Q: The target is a DUF3368 domain-containing protein from Spirosomataceae: MPEVLVVSDTSSIILLDKIGEIEILNKCFDKVYTTPIVAREFGISLPVWITVQETRNKIQQEKLNAIMDAGEASVLALASELGECYVLIDDNKARRYAEAVSQKYVGTLGLILRAKRLGVISTVRPLLEKIKKTDFWASESLYELILEEAGE

The starting minibinder is: GPSAEEILEKAIKEVKEGNLSKKEVMELAGFIKVLVEENSEDEEVKDESFKELLKEFNSLVEERMSQ

Predicted starting complex, target first:
Amino acid sequence: MPEVLVVSDTSSIILLDKIGEIEILNKCFDKVYTTPIVAREFGISLPVWITVQETRNKIQQEKLNAIMDAGEASVLALASELGECYVLIDDNKARRYAEAVSQKYVGTLGLILRAKRLGVISTVRPLLEKIKKTDFWASESLYELILEEAGE
Amino acid sequence: GPSAEEILEKAIKEVKEGNLSKKEVMELAGFIKVLVEENSEDEEVKDESFKELLKEFNSLVEERMSQ
């Protein structure tokens, strides 16, 4: 079976750490990558199972950085080098780019739904309640959609 | 740095030169799409000459992606 890879951005790692659920990444994906820029922005040691990998195509990364944050640019640039993978991003600008280039992506709430569908967690509602207590923003309609898709 | 129009003109030239792979053309198109969206209130982007360049660019991309 093919490996399922993800490249994660700063805000997603920070949020998962804040709610005590960073291990969801490791359980939902076969390999978890990020970039040196993201690792630096996170500011403390990352779990050892997150591979920090430098992009080879610095020109593409710098071009993207002209229209989005450096962390997001590095993550999208790395994803383009890894072949089939997901990018974990919540920022609308980065998502629009991913869509335009047919790069698969998942958001934080989508990751929680994936975790339930994979049997990593039994219910999404307790995690959604933790997320609501952070500064993470999502519309109520999105929370309702996640609950509906989860059958909760 | 370069203006949105200069960036778009360079992008048109790069696609016309024919040296970009389909993946590279798609990435360039995605970059231009986001650039335009983020600068949509800019008078340069609203200008008719810019809109004509954007139409030309999108046509070139469609042509290349259909091959």

A: All structures here, and all gains, losses and neutral effects, are computed rather than measured.

Q: Do the binder substitutions Gly30 to Tyr and Phe31 to Tyr make a better or a worse binder?

A: A far worse one, by prediction. In the binder's second helix, Gly30 grazes the target's Tyr97, Ala100 and Val101, while Phe31 rests against Lys63 and Ile67. The variant has no reliable placement. A ring replacing glycine may crowd the interface, but this step cannot separate the substitutions.

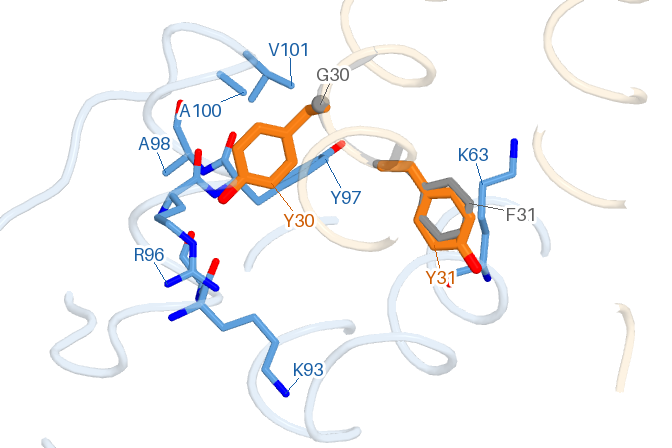
Gly30 to Tyr and Phe31 to Tyr, overlaid on the earlier pose near Lys63, Tyr97 and Ala100, with old side chains gray, new ones orange and target residues blue. Here and below, any dashes link polar atoms that lie close in one sampled model; the text counts only contacts that most of the models share.

Q: Does Leu28 to Ile reduce binding?

A: Yes, predicted binding falls. Leu28 only brushes the target's Lys63, which hardly explains why the pose becomes uncertain. Isoleucine branches near the backbone and may suit the helix less well.

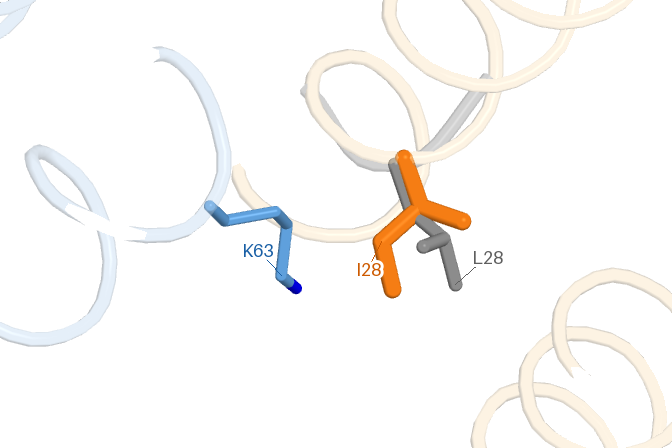
Leu28 to Ile, overlaid on the earlier pose beside target Lys63.

Q: True or false: Val34 to Ala with Glu38 to Leu strengthens binding.

A: False; modelled binding is much weaker, with no dependable pose. Val34 nestles among the target's Ile67, Lys93, Arg96 and Tyr97, and Glu38 forms salt bridges with Lys93 and Arg96. Lost bulk, lost charge or both could be responsible.

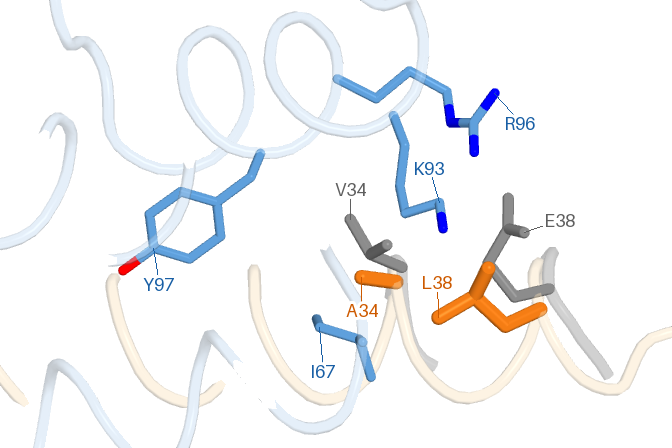
Val34 to Ala and Glu38 to Leu, overlaid on the earlier pose among target Ile67, Lys93, Arg96 and Tyr97.

Q: Say what Glu27 to Asn with Leu35 to Ile does to the interaction.

A: It greatly loosens the predicted interaction. Glu27 skims the target's Gln60, Ser80, Tyr97 and Val101, and Leu35 leans on Ile67. The variant cannot be placed with confidence, and neither substitution can be singled out.

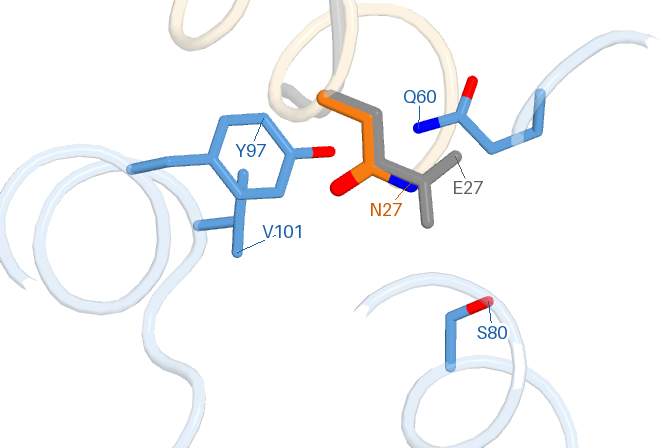
Glu27 to Asn, overlaid on the earlier pose near target Gln60, Ser80, Tyr97 and Val101.

Q: Is the binder better or worse with Phe31 to Tyr alone?

A: Neither; it is predicted to stay comparable, so the starting design remains the current lead. Tyrosine keeps the ring's contacts with the target's Lys63 and Ile67. That points to Gly30 to Tyr as the likely trouble in the first step.

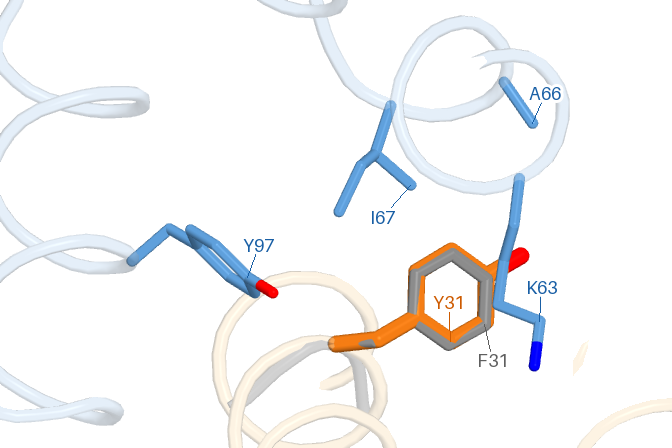
Phe31 to Tyr beside target Lys63, Ala66, Ile67 and Tyr97.

Q: Does Phe31 to Arg reduce binding?

A: Yes, sharply, and the computed pose is unreliable. A flexible, positive side chain probably covers the target's Ile67 less well than a ring, and may repel Lys63.

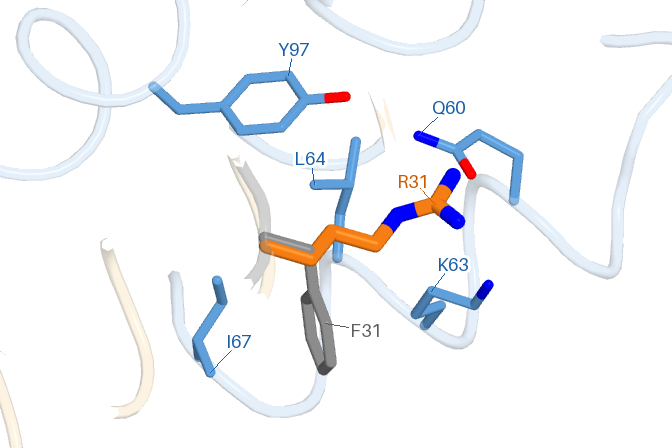
Phe31 to Arg, overlaid on the earlier pose near target Lys63 and Ile67.

Q: True or false: Gly30 to Ser strengthens binding.

A: False; predicted binding is far weaker, with no clear placement. Since even serine fares badly, the helix seems to pass too close to the target's Tyr97, Ala100 and Val101 to leave room for a side chain.

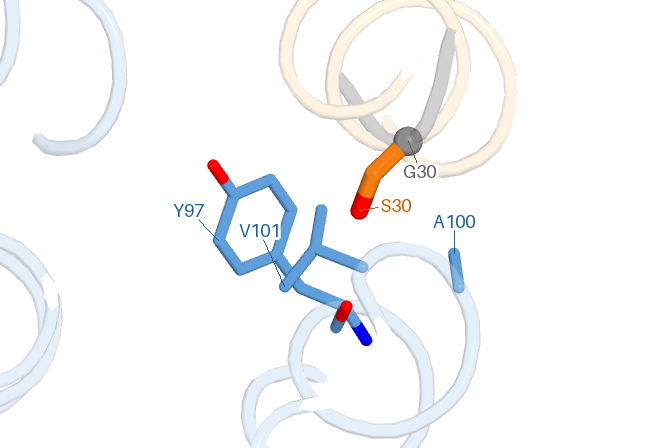
Gly30 to Ser, overlaid on the earlier pose against target Tyr97, Ala100 and Val101.

Q: What do Gly30 to Phe and Phe31 to Trp do to the interaction?

A: They loosen it greatly in the model, leaving the pose in doubt. Crowding at position 30 would again fit, so tryptophan's own effect near the target's Lys63 and Ile67 is unknown.

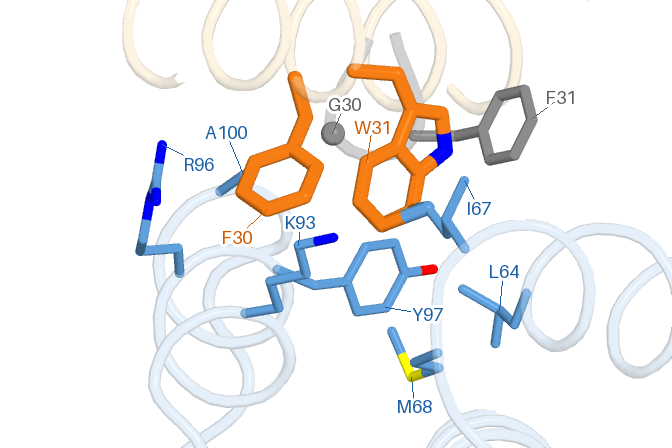
Gly30 to Phe and Phe31 to Trp near target Ile67, Arg96, Tyr97 and Ala100.

Q: Does Glu37 to Lys make a better or a worse binder?

A: A much worse one is predicted, without a trustworthy pose. Glu37 forms a salt bridge with the target's Arg96, and reversing the charge presumably turns attraction into repulsion.

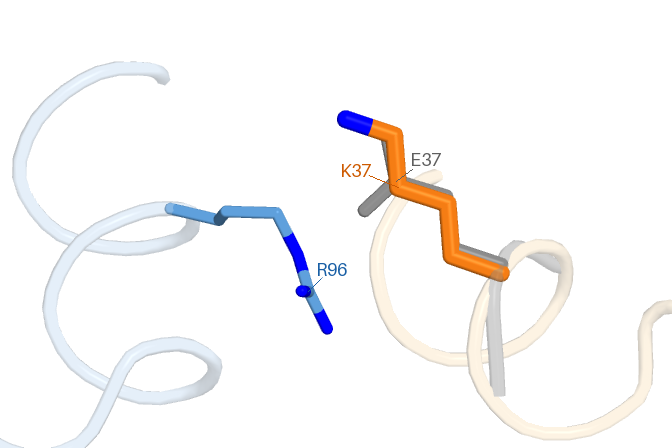
Glu37 to Lys, overlaid on the earlier pose beside target Arg96.

Q: Do Phe31 to Glu and Glu37 to Asp reduce binding?

A: Yes, computed binding drops steeply and the placement is uncertain. Glutamate removes the ring from the target's Lys63 and Ile67, while aspartate keeps its charge but may fall short of Arg96. Either could matter.

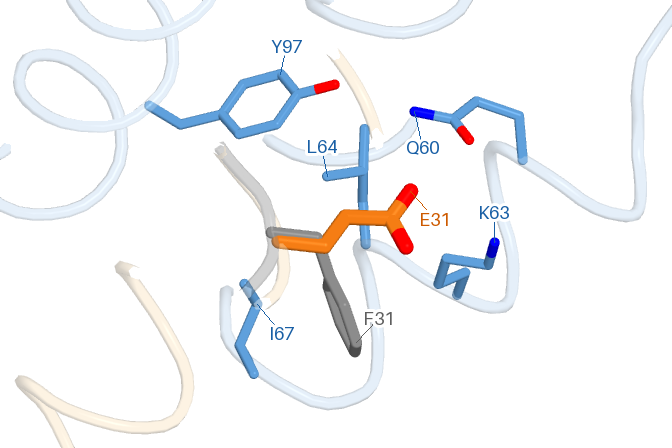
Phe31 to Glu, overlaid on the earlier pose near target Lys63 and Ile67.

Q: True or false: Glu27 to Asp strengthens binding.

A: False; expected binding is much weaker, with no convincing pose. Glu27's light contacts around the target's Gln60 and Tyr97 do not explain so large a loss. The charge is unchanged, so length or aspartate's poorer fit in helices may count.

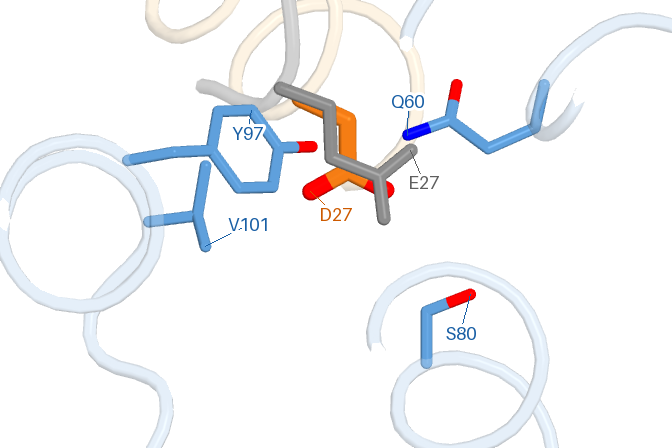
Glu27 to Asp near target Gln60, Ser80, Tyr97 and Val101.

Q: Say what Leu35 to Phe does to the interaction.

A: It tightens the predicted interaction greatly, and this variant becomes the current lead. Like leucine, phenylalanine lies against the target's Ile67, but its broad ring may cover that hydrophobic side chain better. The gain comes even though the target's Lys93 loses its contact with Val34 and its salt bridge with Glu38.

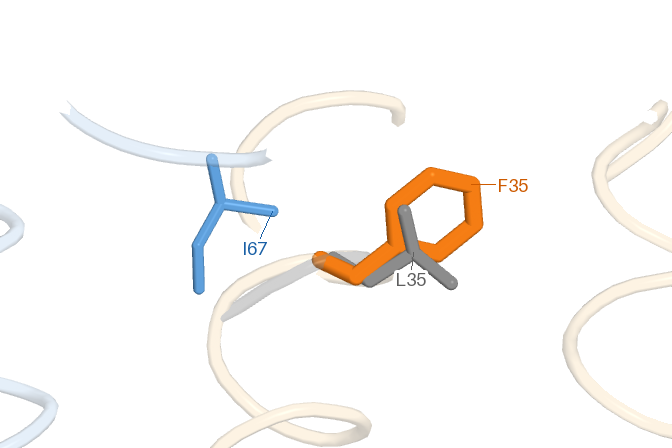
Leu35 to Phe against target Ile67.

Q: With Phe35 in place, does Glu38 to Ala make a better or a worse binder?

A: A worse one than the current lead, by prediction. Glu38 lies along the target's Lys93 and pairs with Arg96. Alanine loses the salt bridge and only grazes Lys93. Val34 regains contact with Lys93, apparently without making up the difference.

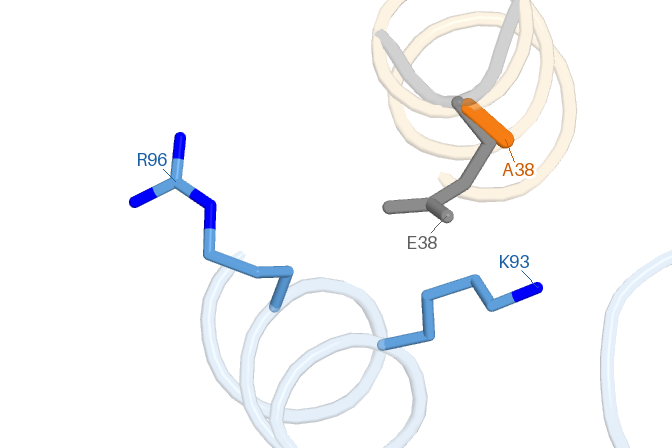
Glu38 to Ala near target Lys93 and Arg96.

Q: Do Lys33 to Leu and Glu38 to Asn reduce binding?

A: No, they increase predicted binding, and both join Phe35 in the current lead. Lys33 brushes the target's Ala100; leucine brushes Arg96 too, and removes a positive charge near it. Asn38 gives up the Arg96 salt bridge but stays against Lys93 and hydrogen-bonds to the backbone of Ile67. Either substitution could supply the gain, but position 38 evidently need not be acidic.

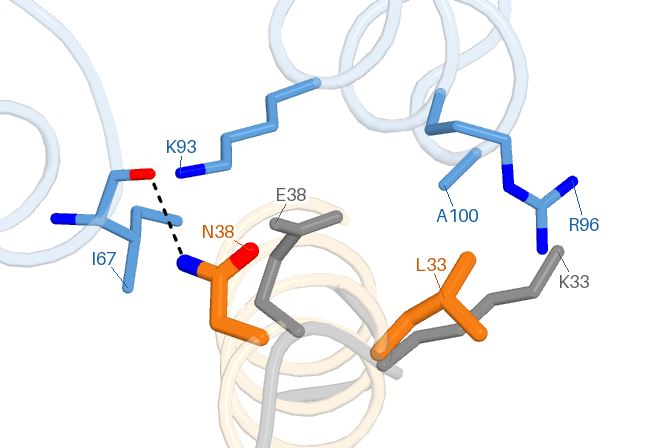
Lys33 to Leu and Glu38 to Asn among target Ile67, Lys93, Arg96 and Ala100.

Q: True or false: Met26 to Gln strengthens binding.

A: True, modelled binding improves, and Gln26 is carried into the current lead. Methionine rests against the target's Val101. Glutamine keeps that contact and adds hydrogen bonds to the Ala100 backbone and to Ser102. Its amide probably suits this spot, where a target helix gives way to a loop and offers polar partners.

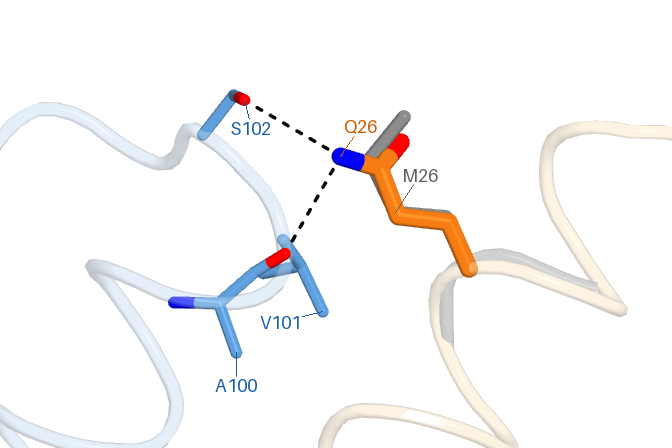
Met26 to Gln beside target Ala100, Val101 and Ser102.

Q: What does Glu14 to Leu do to the interaction?

A: It loosens the computed interaction greatly, and the pose becomes unreliable. Glu14, in the binder's first helix, only just reaches the target's Lys63. Lost charge attraction may contribute, though such light contact leaves the size of the effect unexplained.

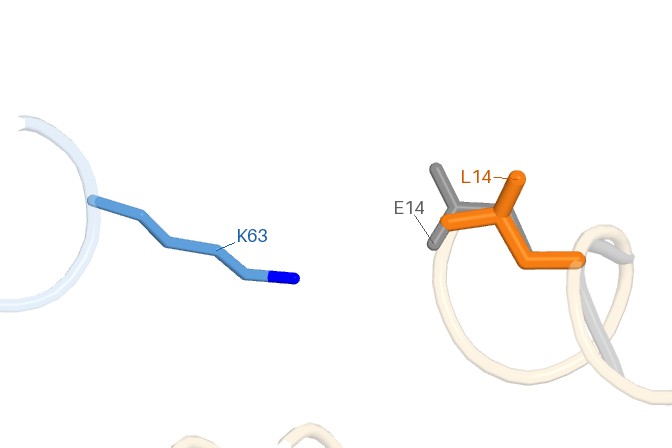
Glu14 to Leu, overlaid on the earlier pose beside target Lys63.

Q: Which design is best overall?

A: The one with Gln26, Leu33, Phe35 and Asn38, which has a confidently modelled interface and is predicted to bind far better than the start: GPSAEEILEKAIKEVKEGNLSKKEVQELAGFILVFVENNSEDEEVKDESFKELLKEFNSLVEERMSQ

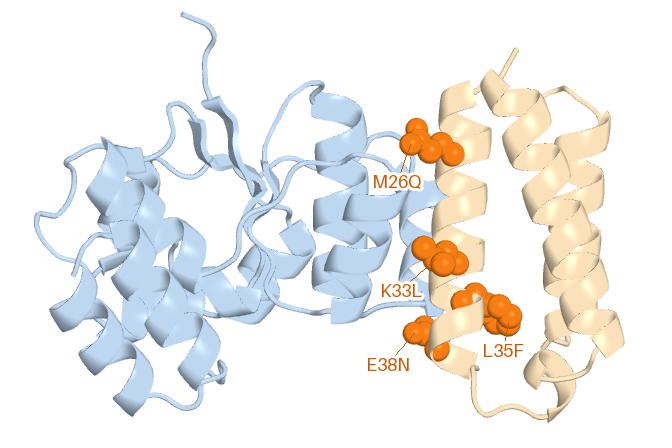
The final complex, with the target pale blue, the binder pale orange and side chains that differ from the start as orange spheres.

Q: What does this target want from a binder?

A: The predictions favor a helix that surrounds the target's Ile67 with hydrophobic side chains: Phe or Tyr at binder position 31, Phe at 35, and Val at 34, which also meets Arg96 and Tyr97. Around these they favor polar partners: Gln26 for the target's Ala100 and Ser102, Glu37 for Arg96, and Asn38 for the Ile67 backbone, though Asn38 is supported only together with Leu33. The binder's Lys23 hydrogen-bonds to the Ser80 backbone but is never varied.

They also favor keeping the binder's Gly30, Glu14, Glu27 and Leu28, despite their light contacts. The changes to avoid are a side chain at 30, a charge in place of the ring at 31, a positive charge at 37, a shorter acid at 27, and trimming 38 to alanine.